The starting design was an antibody Fv set against an ABM domain-containing protein from Ewingella americana. Its heavy chain (HC) lay across target helices and an adjoining strand, while its light chain (LC) reached the helical surface and a nearby loop. All structures and binding effects described here came from computer prediction, not from experiment.

Target: MEVRVVATVVAKPEFVKEVTDAMHQLIEHSRQELGCLQYDLHQDIDHPETFIFYERWASQEALSQHNETEHLVGFARFIEKKVARLDIKRLKKIG

Starting design: VH: QVQLVQSGAEVKKPGASVKVSCKASGYIFQLAAIHWVRQAPGQGLEWMGRIFGFDGVAKYAPRLQDRVTMTRDTSTSTVYMELSSLRSEDTAVYYCASLYGPEMYWGQGTTVTVSS VL: DVVMTQSPLSLPVTLGQPASISCKSSQSLVDANGNTHLNWFQQRPGQSPRRLIYQVSKRVPGVPDRFSGSGSGTDFTLKISRVEAEDVGVYYCLQRLNGTYLFGQGTRLEIK

The predicted pose of the binder on its target:
């Protein structure tokens, strides 16, 4: 069963460019994963430091494997001191 | 600086349960897994399971899956490992560890002693 | 059932000499994406373990270059080119297969 994820990343203002570049690298590697159905990055129109990932995964196992990849773990370490806030929600579609 | 701070030592009787906590700081809790690994006196390391910070989804070692439960609290960045139906063979040091980047960061260990 | 076998279990070494530790899996450690999930850990006396090598051969930053990992499929090796006094401890391989992790039995390295 598909699992959907929304992740909100608020970059610190001085690191917006650097974090954005890292996010594009993350997208590239994540889209190559066998269970990745969708992996899209959005920027809040009114808050350019606020980014939202929308992800679709083929199964919970595919999402669990994604969370163990070197590209995600490497990204997490890279952004550690460069983001002000992170929120991740696992979703089911109800509409 | 990544830190994992575990709850204190426990002495338990056979048949009881123990719940060990592991508070994480210095990294983004939601983006990493916390593993539990134990080491009986004079023995090697045994992987018990892992839990993801963001969704609380756990996977357990098959040998322990009937007795171990892992949970987390994102508001306190804390993971819990509960082991039930304790036996003397469960006497060990219990470590939490975070897979965060190429390093793996370890808690200080929690000694659990099971004796009659 | 997957079995991880380390050899030797005890490894006395003269200072400055090389050391080699073997880890064998009963099943291939290559996942569906072609990645091999084999790690090497060191545990010094009285300390928590630390990771030395990940993905077979990648050295963790800060680990001395005298440590190297190699292997493929089911057979893996950790080498120390010149053993130093601080290398005393127990070495473990750790593998991931199908979302579960398994340590080898450990190899105790001692200075003779």
């Amino acid at each position: 069963m598909e699992v959907r994820v929304v992740a909100t990343v608020v970059a610190k203002p001085e690191f917006v460019k650097e974090v954005t570049d890292a996010m594009h690298q993350l997208i590239e590697h994540s889209r190559q994963e066998l269970g990745c159905l969708q992996y899209d990055l959005h920027q809040d129109i009114d808050h350019p430091e606020t980014f939202i990932f929308y992800e679709r995964w083929a199964s919970q196992e595919a999402l669990s494997q994604h969370n163990e990849t070197e590209h995600l773990v490497g990204f997490a370490r890279f952004i550690e001191k460069k983001v002000a806030r992170l929120d991740i929600k696992r979703l089911k579609k109800i509409g | 600086q990544v830190q994992l701070v575990q709850s204190g030592a426990e002495v338990k009787k056979p048949g009881a349960s123990v719940k060990v906590s592991c508070k994480a700081s210095g990294y983004i809790f939601q983006l990493a897994a916390i593993h539990w690994v134990r080491q009986a006196p004079g023995q090697g390391l045994e992987w018990m399971g892992r839990i993801f910070g963001f969704d609380g989804v756990a996977k357990y070692a098959p040998r322990l899956q009937d007795r171990v439960t892992m949970t987390r609290d994102t508001s306190t960045s804390t993971v819990y490992m509960e082991l039930s139906s304790l036996r003397s063979e469960d006497t060990a040091v219990y470590y939490c560890a975070s897979l965060y980047g190429p390093e793996m960061y370890w808690g200080q260990g929690t000694t659990v002693t099971v004796s009659s | 059932d997957v079995v991880m076998t380390q050899s030797p279990l005890s490894l006395p070494v003269t200072l400055g000499q090389p050391a080699s530790i073997s880890c064998k899996s009963s099943q291939s450690l290559v996942d569906a994406n072609g990645n091999t999930h084999l790690n090497w850990f060191q545990q010094r006396p009285g300390q928590s373990p630390r990771r030395l090598i990940y993905q077979v051969s990648k050295r963790v930053p800060g680990v001395p270059d005298r440590f190297s990992g190699s292997g493929s499929g089911t057979d893996f090796t950790l080498k120390i080119s010149r053993v130093e006094a601080e290398d005393v401890g127990v070495y473990y391989c750790l593998q991931r297969l199908n979302g579960t992790y398994l340590f080898g039995q450990g190899t105790r390295l001692e200075i003779k």

Numbering is sequential along each chain, and residues without an HC or LC label belong to the target. HC Ile28 and HC Leu31 covered a largely nonpolar patch around Ala76, Ile79 and Leu86. HC Arg50 and LC Arg96 formed salt bridges with Glu68, while HC Asp55 paired with Arg90 and HC Glu103 with Arg77. Each mutant was built on and compared with the baseline, the best design up to that point.

## Mutant 1

LC Y54N with LC Q55H was strongly disfavored by the calculation. Both original side chains had rested against Glu70, and the mutant could not be placed reliably on the target. Losing the broad tyrosine ring may have contributed.

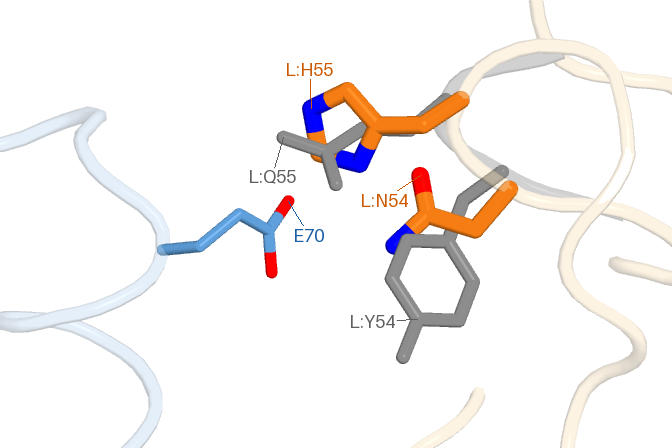
LC Y54N and LC Q55H near Glu70, overlaid on the baseline pose, with old side chains gray, new ones orange and target residues blue. Here and below, any dashes link polar atoms that lie close in one sampled model; only those that persist from model to model count as bonds in the text.

## Mutant 2

HC I28A with LC Y101L was predicted to be very harmful. The isoleucine had touched Ile79, Glu80 and Leu86, and the tyrosine had hydrogen-bonded to Glu68. No dependable pose emerged, perhaps because alanine has little reach and leucine lacks a hydroxyl.

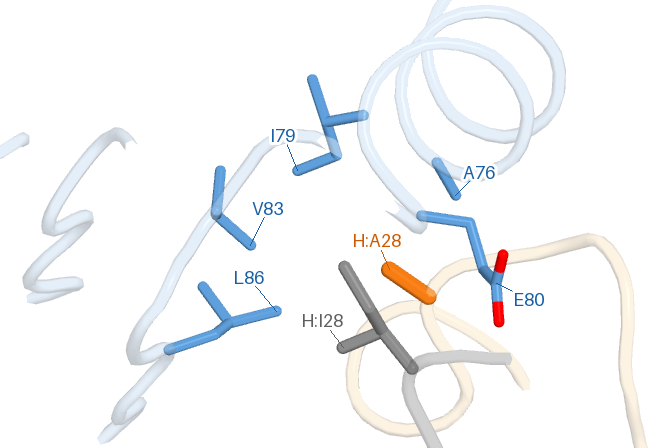
HC I28A beside Ile79, Glu80 and Leu86.

## Mutant 3

HC F54Y with LC L29V was superior by the score, and both entered the baseline. The HC ring stayed on Ile88 but left Arg90, and LC Arg96 lost its salt bridge to Glu68. LC position 29 had no consistent target contact before or after. These contacts did not explain the gain.

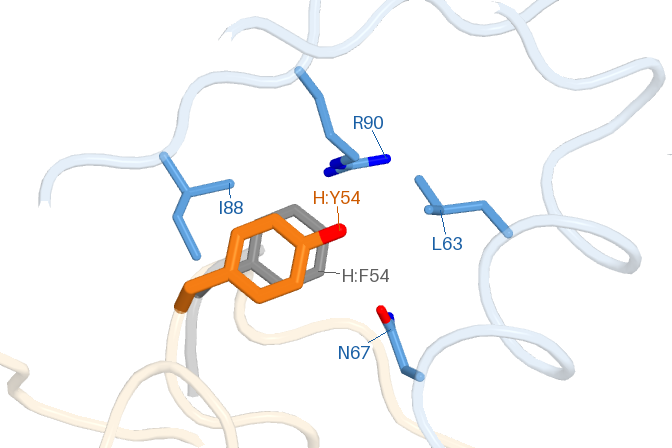
HC F54Y among Leu63, Asn67, Ile88 and Arg90.

## Mutant 4

For HC Y100W with HC G101D, the predicted effect was strongly negative. The tyrosine had lain against Ala76 and Arg77, bonding to the Ala76 backbone, while the glycine grazed Val73 and Arg77. The mutant's placement was uncertain, possibly because this loop had little room for added bulk or charge.

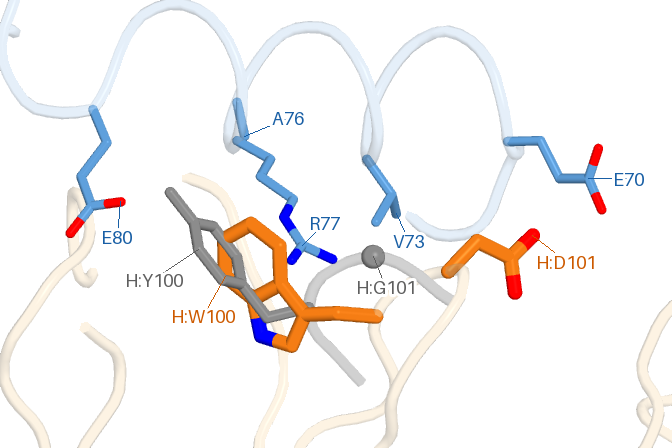
HC Y100W and HC G101D overlaid on the baseline pose near Val73, Ala76 and Arg77.

## Mutant 5

HC D55T with LC Y101T was far inferior by the score. Threonine lacks both the charge that had paired the aspartate with Arg90 and the length that had brought the tyrosine to Glu68. Either loss could explain why no convincing complex was found.

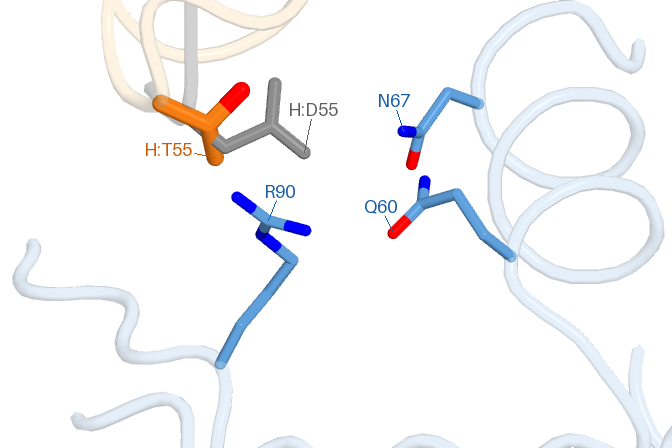
HC D55T overlaid on the baseline pose near Gln60, Asn67 and Arg90.

## Mutant 6

HC I28L with LC H37N was favored by the calculation, and both were carried forward. Where the baseline's isoleucine had touched Ile79 and Glu80, leucine also reached Val83 and Leu86. HC Tyr100 gained a hydrogen bond to Glu80. Leucine branches farther from the backbone and may have fitted the patch better, although LC position 37, which never held a steady target contact, could have helped indirectly.

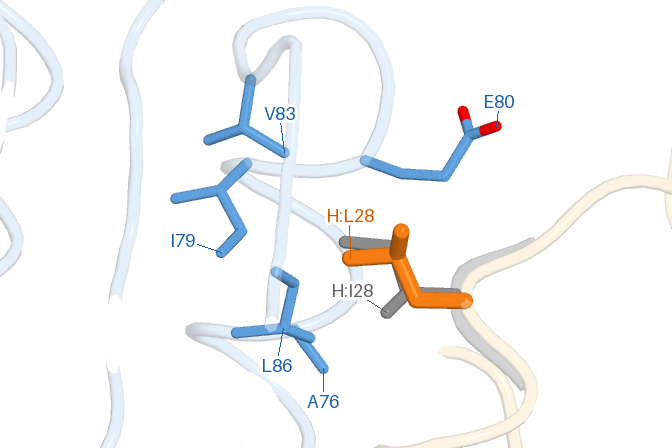
HC I28L with Ile79, Glu80, Val83 and Leu86.

## Mutant 7

The predicted effect of HC A33I with LC K58N was sharply negative. Isoleucine added a contact with Glu68, but HC Leu28 lost Ile79 and HC Leu31 lost Ile88, suggesting that the extra bulk disturbed their loop. LC position 58 remained without a stable target contact.

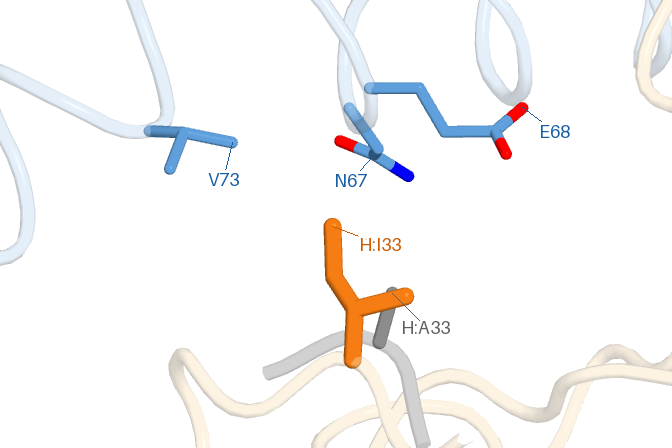
HC A33I near Asn67, Glu68 and Val73.

## Mutant 8

HC L28F with LC R96K was inferior by the score. Phenylalanine kept Glu80, Val83 and Leu86 but lost Ile79, so its flat ring may have fitted less well. Lysine added a salt bridge to Glu68, and HC Tyr100 and HC Tyr105 gained hydrogen bonds. Extra polar contacts thus did not guarantee a better prediction.

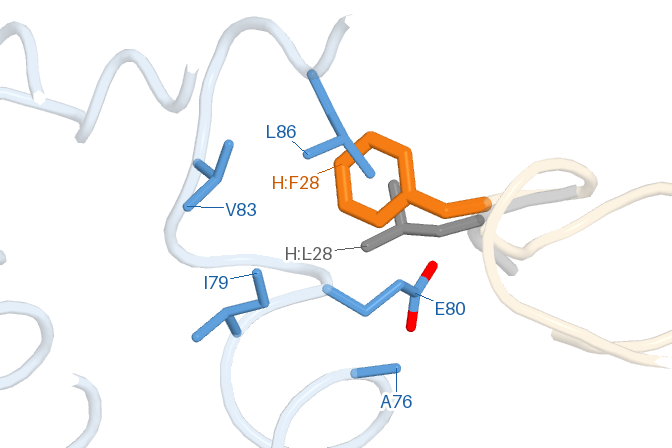
HC L28F with Ile79, Glu80, Val83 and Leu86.

## Mutant 9

HC Y54F with HC K59Y was predicted to be harmful. In this baseline HC Tyr54 hydrogen-bonded to Asn67, and phenylalanine gave up that bond while regaining Arg90. HC position 59 traded a salt bridge with Glu61 for contact with Ser64. The polar losses may have outweighed the gains, which included a bond from HC Asp55 to Gln60.

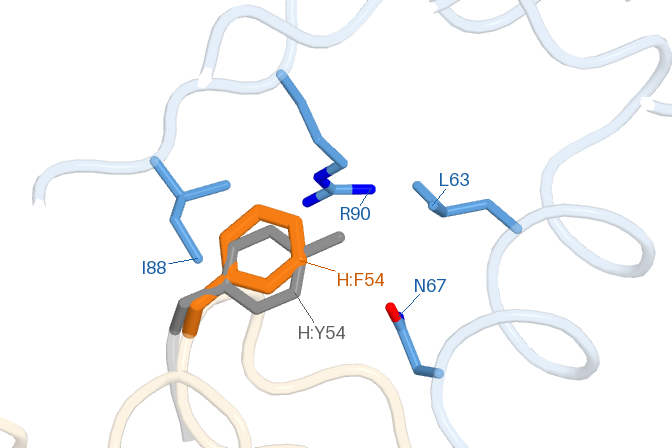
HC Y54F near Asn67, Ile88 and Arg90.

## Mutant 10

LC A32L with LC R96N was heavily disfavored by the calculation. Leucine made fuller contact with Leu34 than alanine had. Asparagine hydrogen-bonded to Glu68 but lacked arginine's packing and backbone bond there. Losing a long, positive side chain beside this glutamate was a plausible cost.

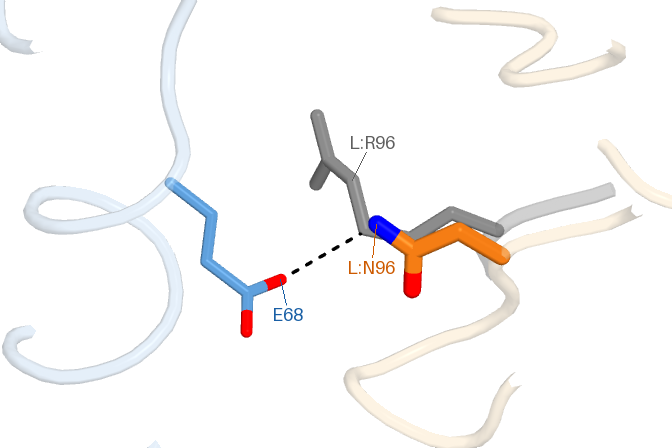
LC R96N beside Glu68.

## Mutant 11

HC Y27H with HC L31F had a negative predicted effect. Histidine, like tyrosine, only brushed Glu80. Phenylalanine kept Ala76, Leu86 and Ile88 and added Leu72 and Phe75. Meanwhile HC Tyr100 exchanged its backbone bond with Arg77 for contacts with Ala76, a rearrangement that may have offset the wider packing.

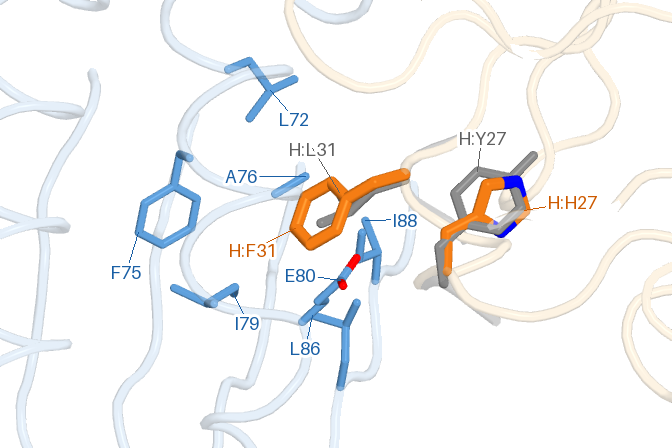
HC L31F and HC Y27H with Leu72, Phe75, Ala76, Glu80, Leu86 and Ile88.

## Mutant 12

HC K59R with LC Y54F was disfavored by the calculation. Arginine preserved the salt bridge to Glu61, and phenylalanine still lay against Glu70. The contacts offered no explanation for the decline.

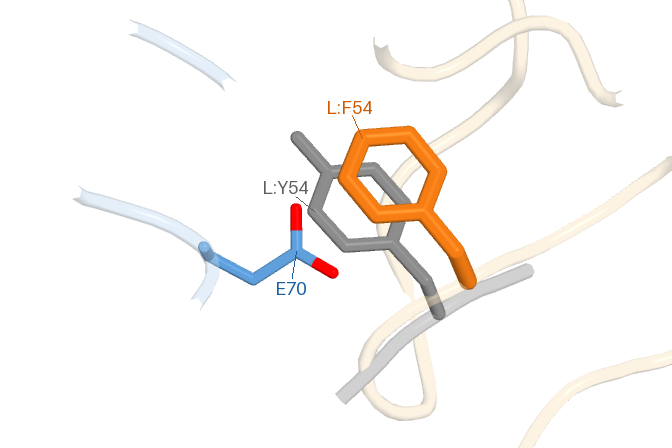
LC Y54F beside Glu70.

## Mutant 13

HC G26P with HC Y54D was markedly inferior by the score. Aspartate paired with Arg90 in place of tyrosine's contacts with Asn67 and Ile88, and proline lost glycine's faint touch on Glu80. The antibody shifted: HC Tyr27 met Leu86, while HC Leu28 left Ile79, Glu80 and Val83. The new salt bridge apparently could not compensate.

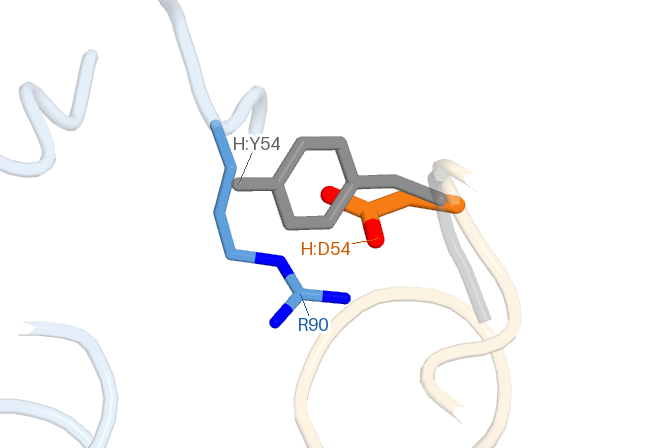
HC Y54D near Arg90, with the baseline antibody overlaid on the new pose.

## Mutant 14

HC L28P with LC R96S was predicted to be severely harmful, and no trustworthy pose resulted. Proline constrains the backbone and probably could not cover the Ile79 patch as leucine had. Serine offers neither the reach nor the charge that arginine had brought to Glu68.

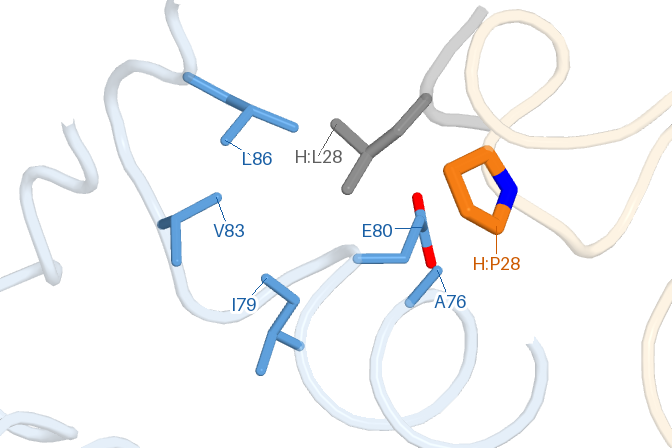
HC L28P with Ile79, Glu80, Val83 and Leu86.

## Mutant 15

For HC G26N with LC N33L, the predicted effect was large and negative. Leucine touched Glu33 and Leu34 but could not reproduce asparagine's hydrogen bond to the Leu34 backbone. HC position 26 no longer grazed Glu80, and HC Tyr100 lost its Arg77 contacts and its bond to Glu80. Either substitution could have been responsible.

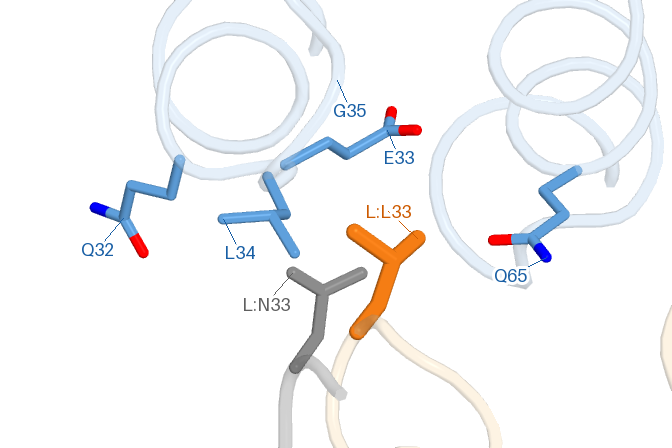
LC N33L near Gln32, Glu33, Leu34 and Gly35.

## Mutant 16

HC G101D with LC N33H was strongly disfavored by the calculation. Histidine stayed against Leu34 without the backbone bond, and aspartate merely skimmed Glu70. HC Tyr54 and HC Tyr100 gained packing, but the latter's backbone bond to Arg77 vanished, as did HC contacts with Val83 and Gln60. Placing an acid near Glu70 may also have been unfavorable.

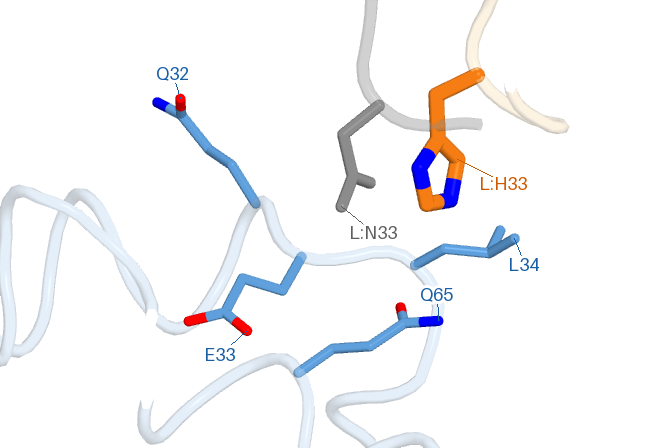
LC N33H near Glu33, Leu34 and Gln65.

## Mutant 17

HC Y54L with LC Q55K was far inferior by the score, with no reliable placement on the target. Leucine removed the ring that had met Ile88 and the hydroxyl suited to Asn67. Lysine might have been expected to attract Glu70, which the glutamine had touched, but it did not rescue the pair.

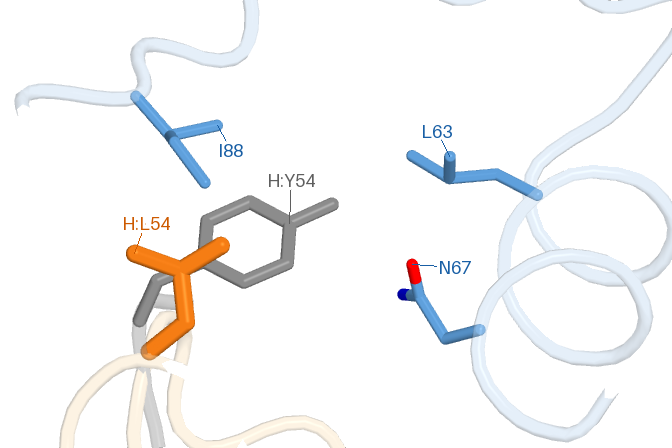
HC Y54L near Leu63, Asn67 and Ile88.

## Mutant 18

HC F52N with LC R96W was predicted to be highly harmful. The phenylalanine had spanned Ser64, Asn67 and Glu68, and the arginine had also held Glu68. The pose became uncertain, perhaps because one neighbor of that glutamate shrank while another turned bulky and neutral.

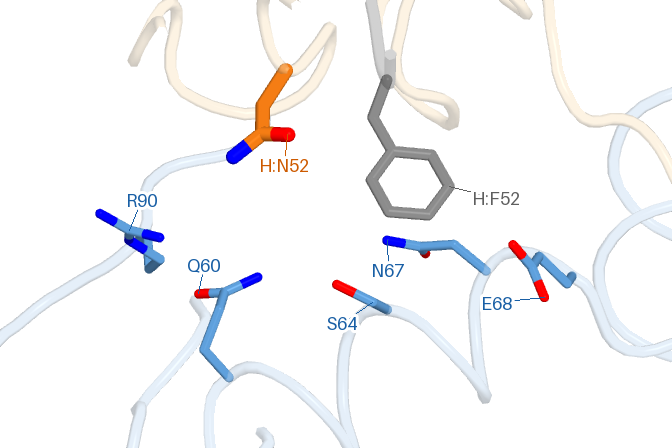
HC F52N near Ser64, Asn67 and Glu68.

## The final design and the target's preferences

Mutant 6 was the best overall, carrying HC I28L, HC F54Y, LC L29V and LC H37N. It was far superior to the start by the score, and its interface was predicted with moderate confidence.

Final design: VH: QVQLVQSGAEVKKPGASVKVSCKASGYLFQLAAIHWVRQAPGQGLEWMGRIFGYDGVAKYAPRLQDRVTMTRDTSTSTVYMELSSLRSEDTAVYYCASLYGPEMYWGQGTTVTVSS VL: DVVMTQSPLSLPVTLGQPASISCKSSQSVVDANGNTNLNWFQQRPGQSPRRLIYQVSKRVPGVPDRFSGSGSGTDFTLKISRVEAEDVGVYYCLQRLNGTYLFGQGTRLEIK

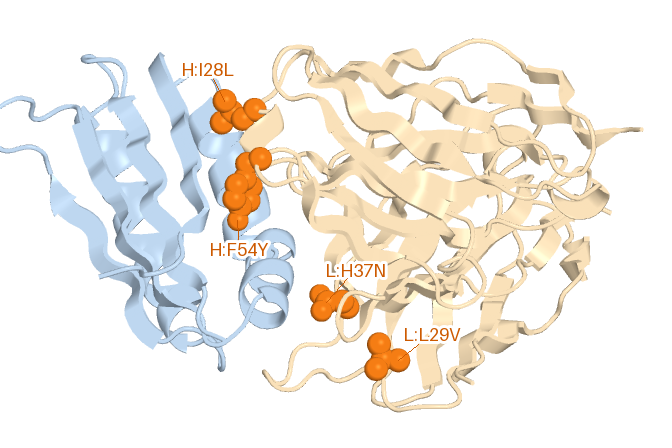
The final complex, with the target pale blue, the antibody pale orange and the substituted side chains as orange spheres.

Because substitutions came in pairs, preferences at single positions remained inferences. The predictions favored leucines at HC 28 and HC 31 over the nonpolar surface of Ala76, Ile79, Val83, Leu86 and Ile88. They also favored aromatic rings: HC Phe52 against the Ser64 helix, HC Tyr54 linking Asn67 and Ile88, HC Tyr100 on Arg77 and Glu80, and LC Tyr54 on Glu70.

Among polar contacts, the preferred design surrounded Glu68 with HC Arg50, LC Arg96 and LC Tyr101. It matched HC Asp55 to Arg90, HC Lys59 to Glu61 and HC Glu103 to Arg77, and offered the amide of LC Asn33 to the Leu34 backbone. The predictions argued against shortening the contacting side chains that were tested, enlarging HC Ala33, putting aspartate at HC 101, or gaining a new contact at the expense of established packing and hydrogen bonds.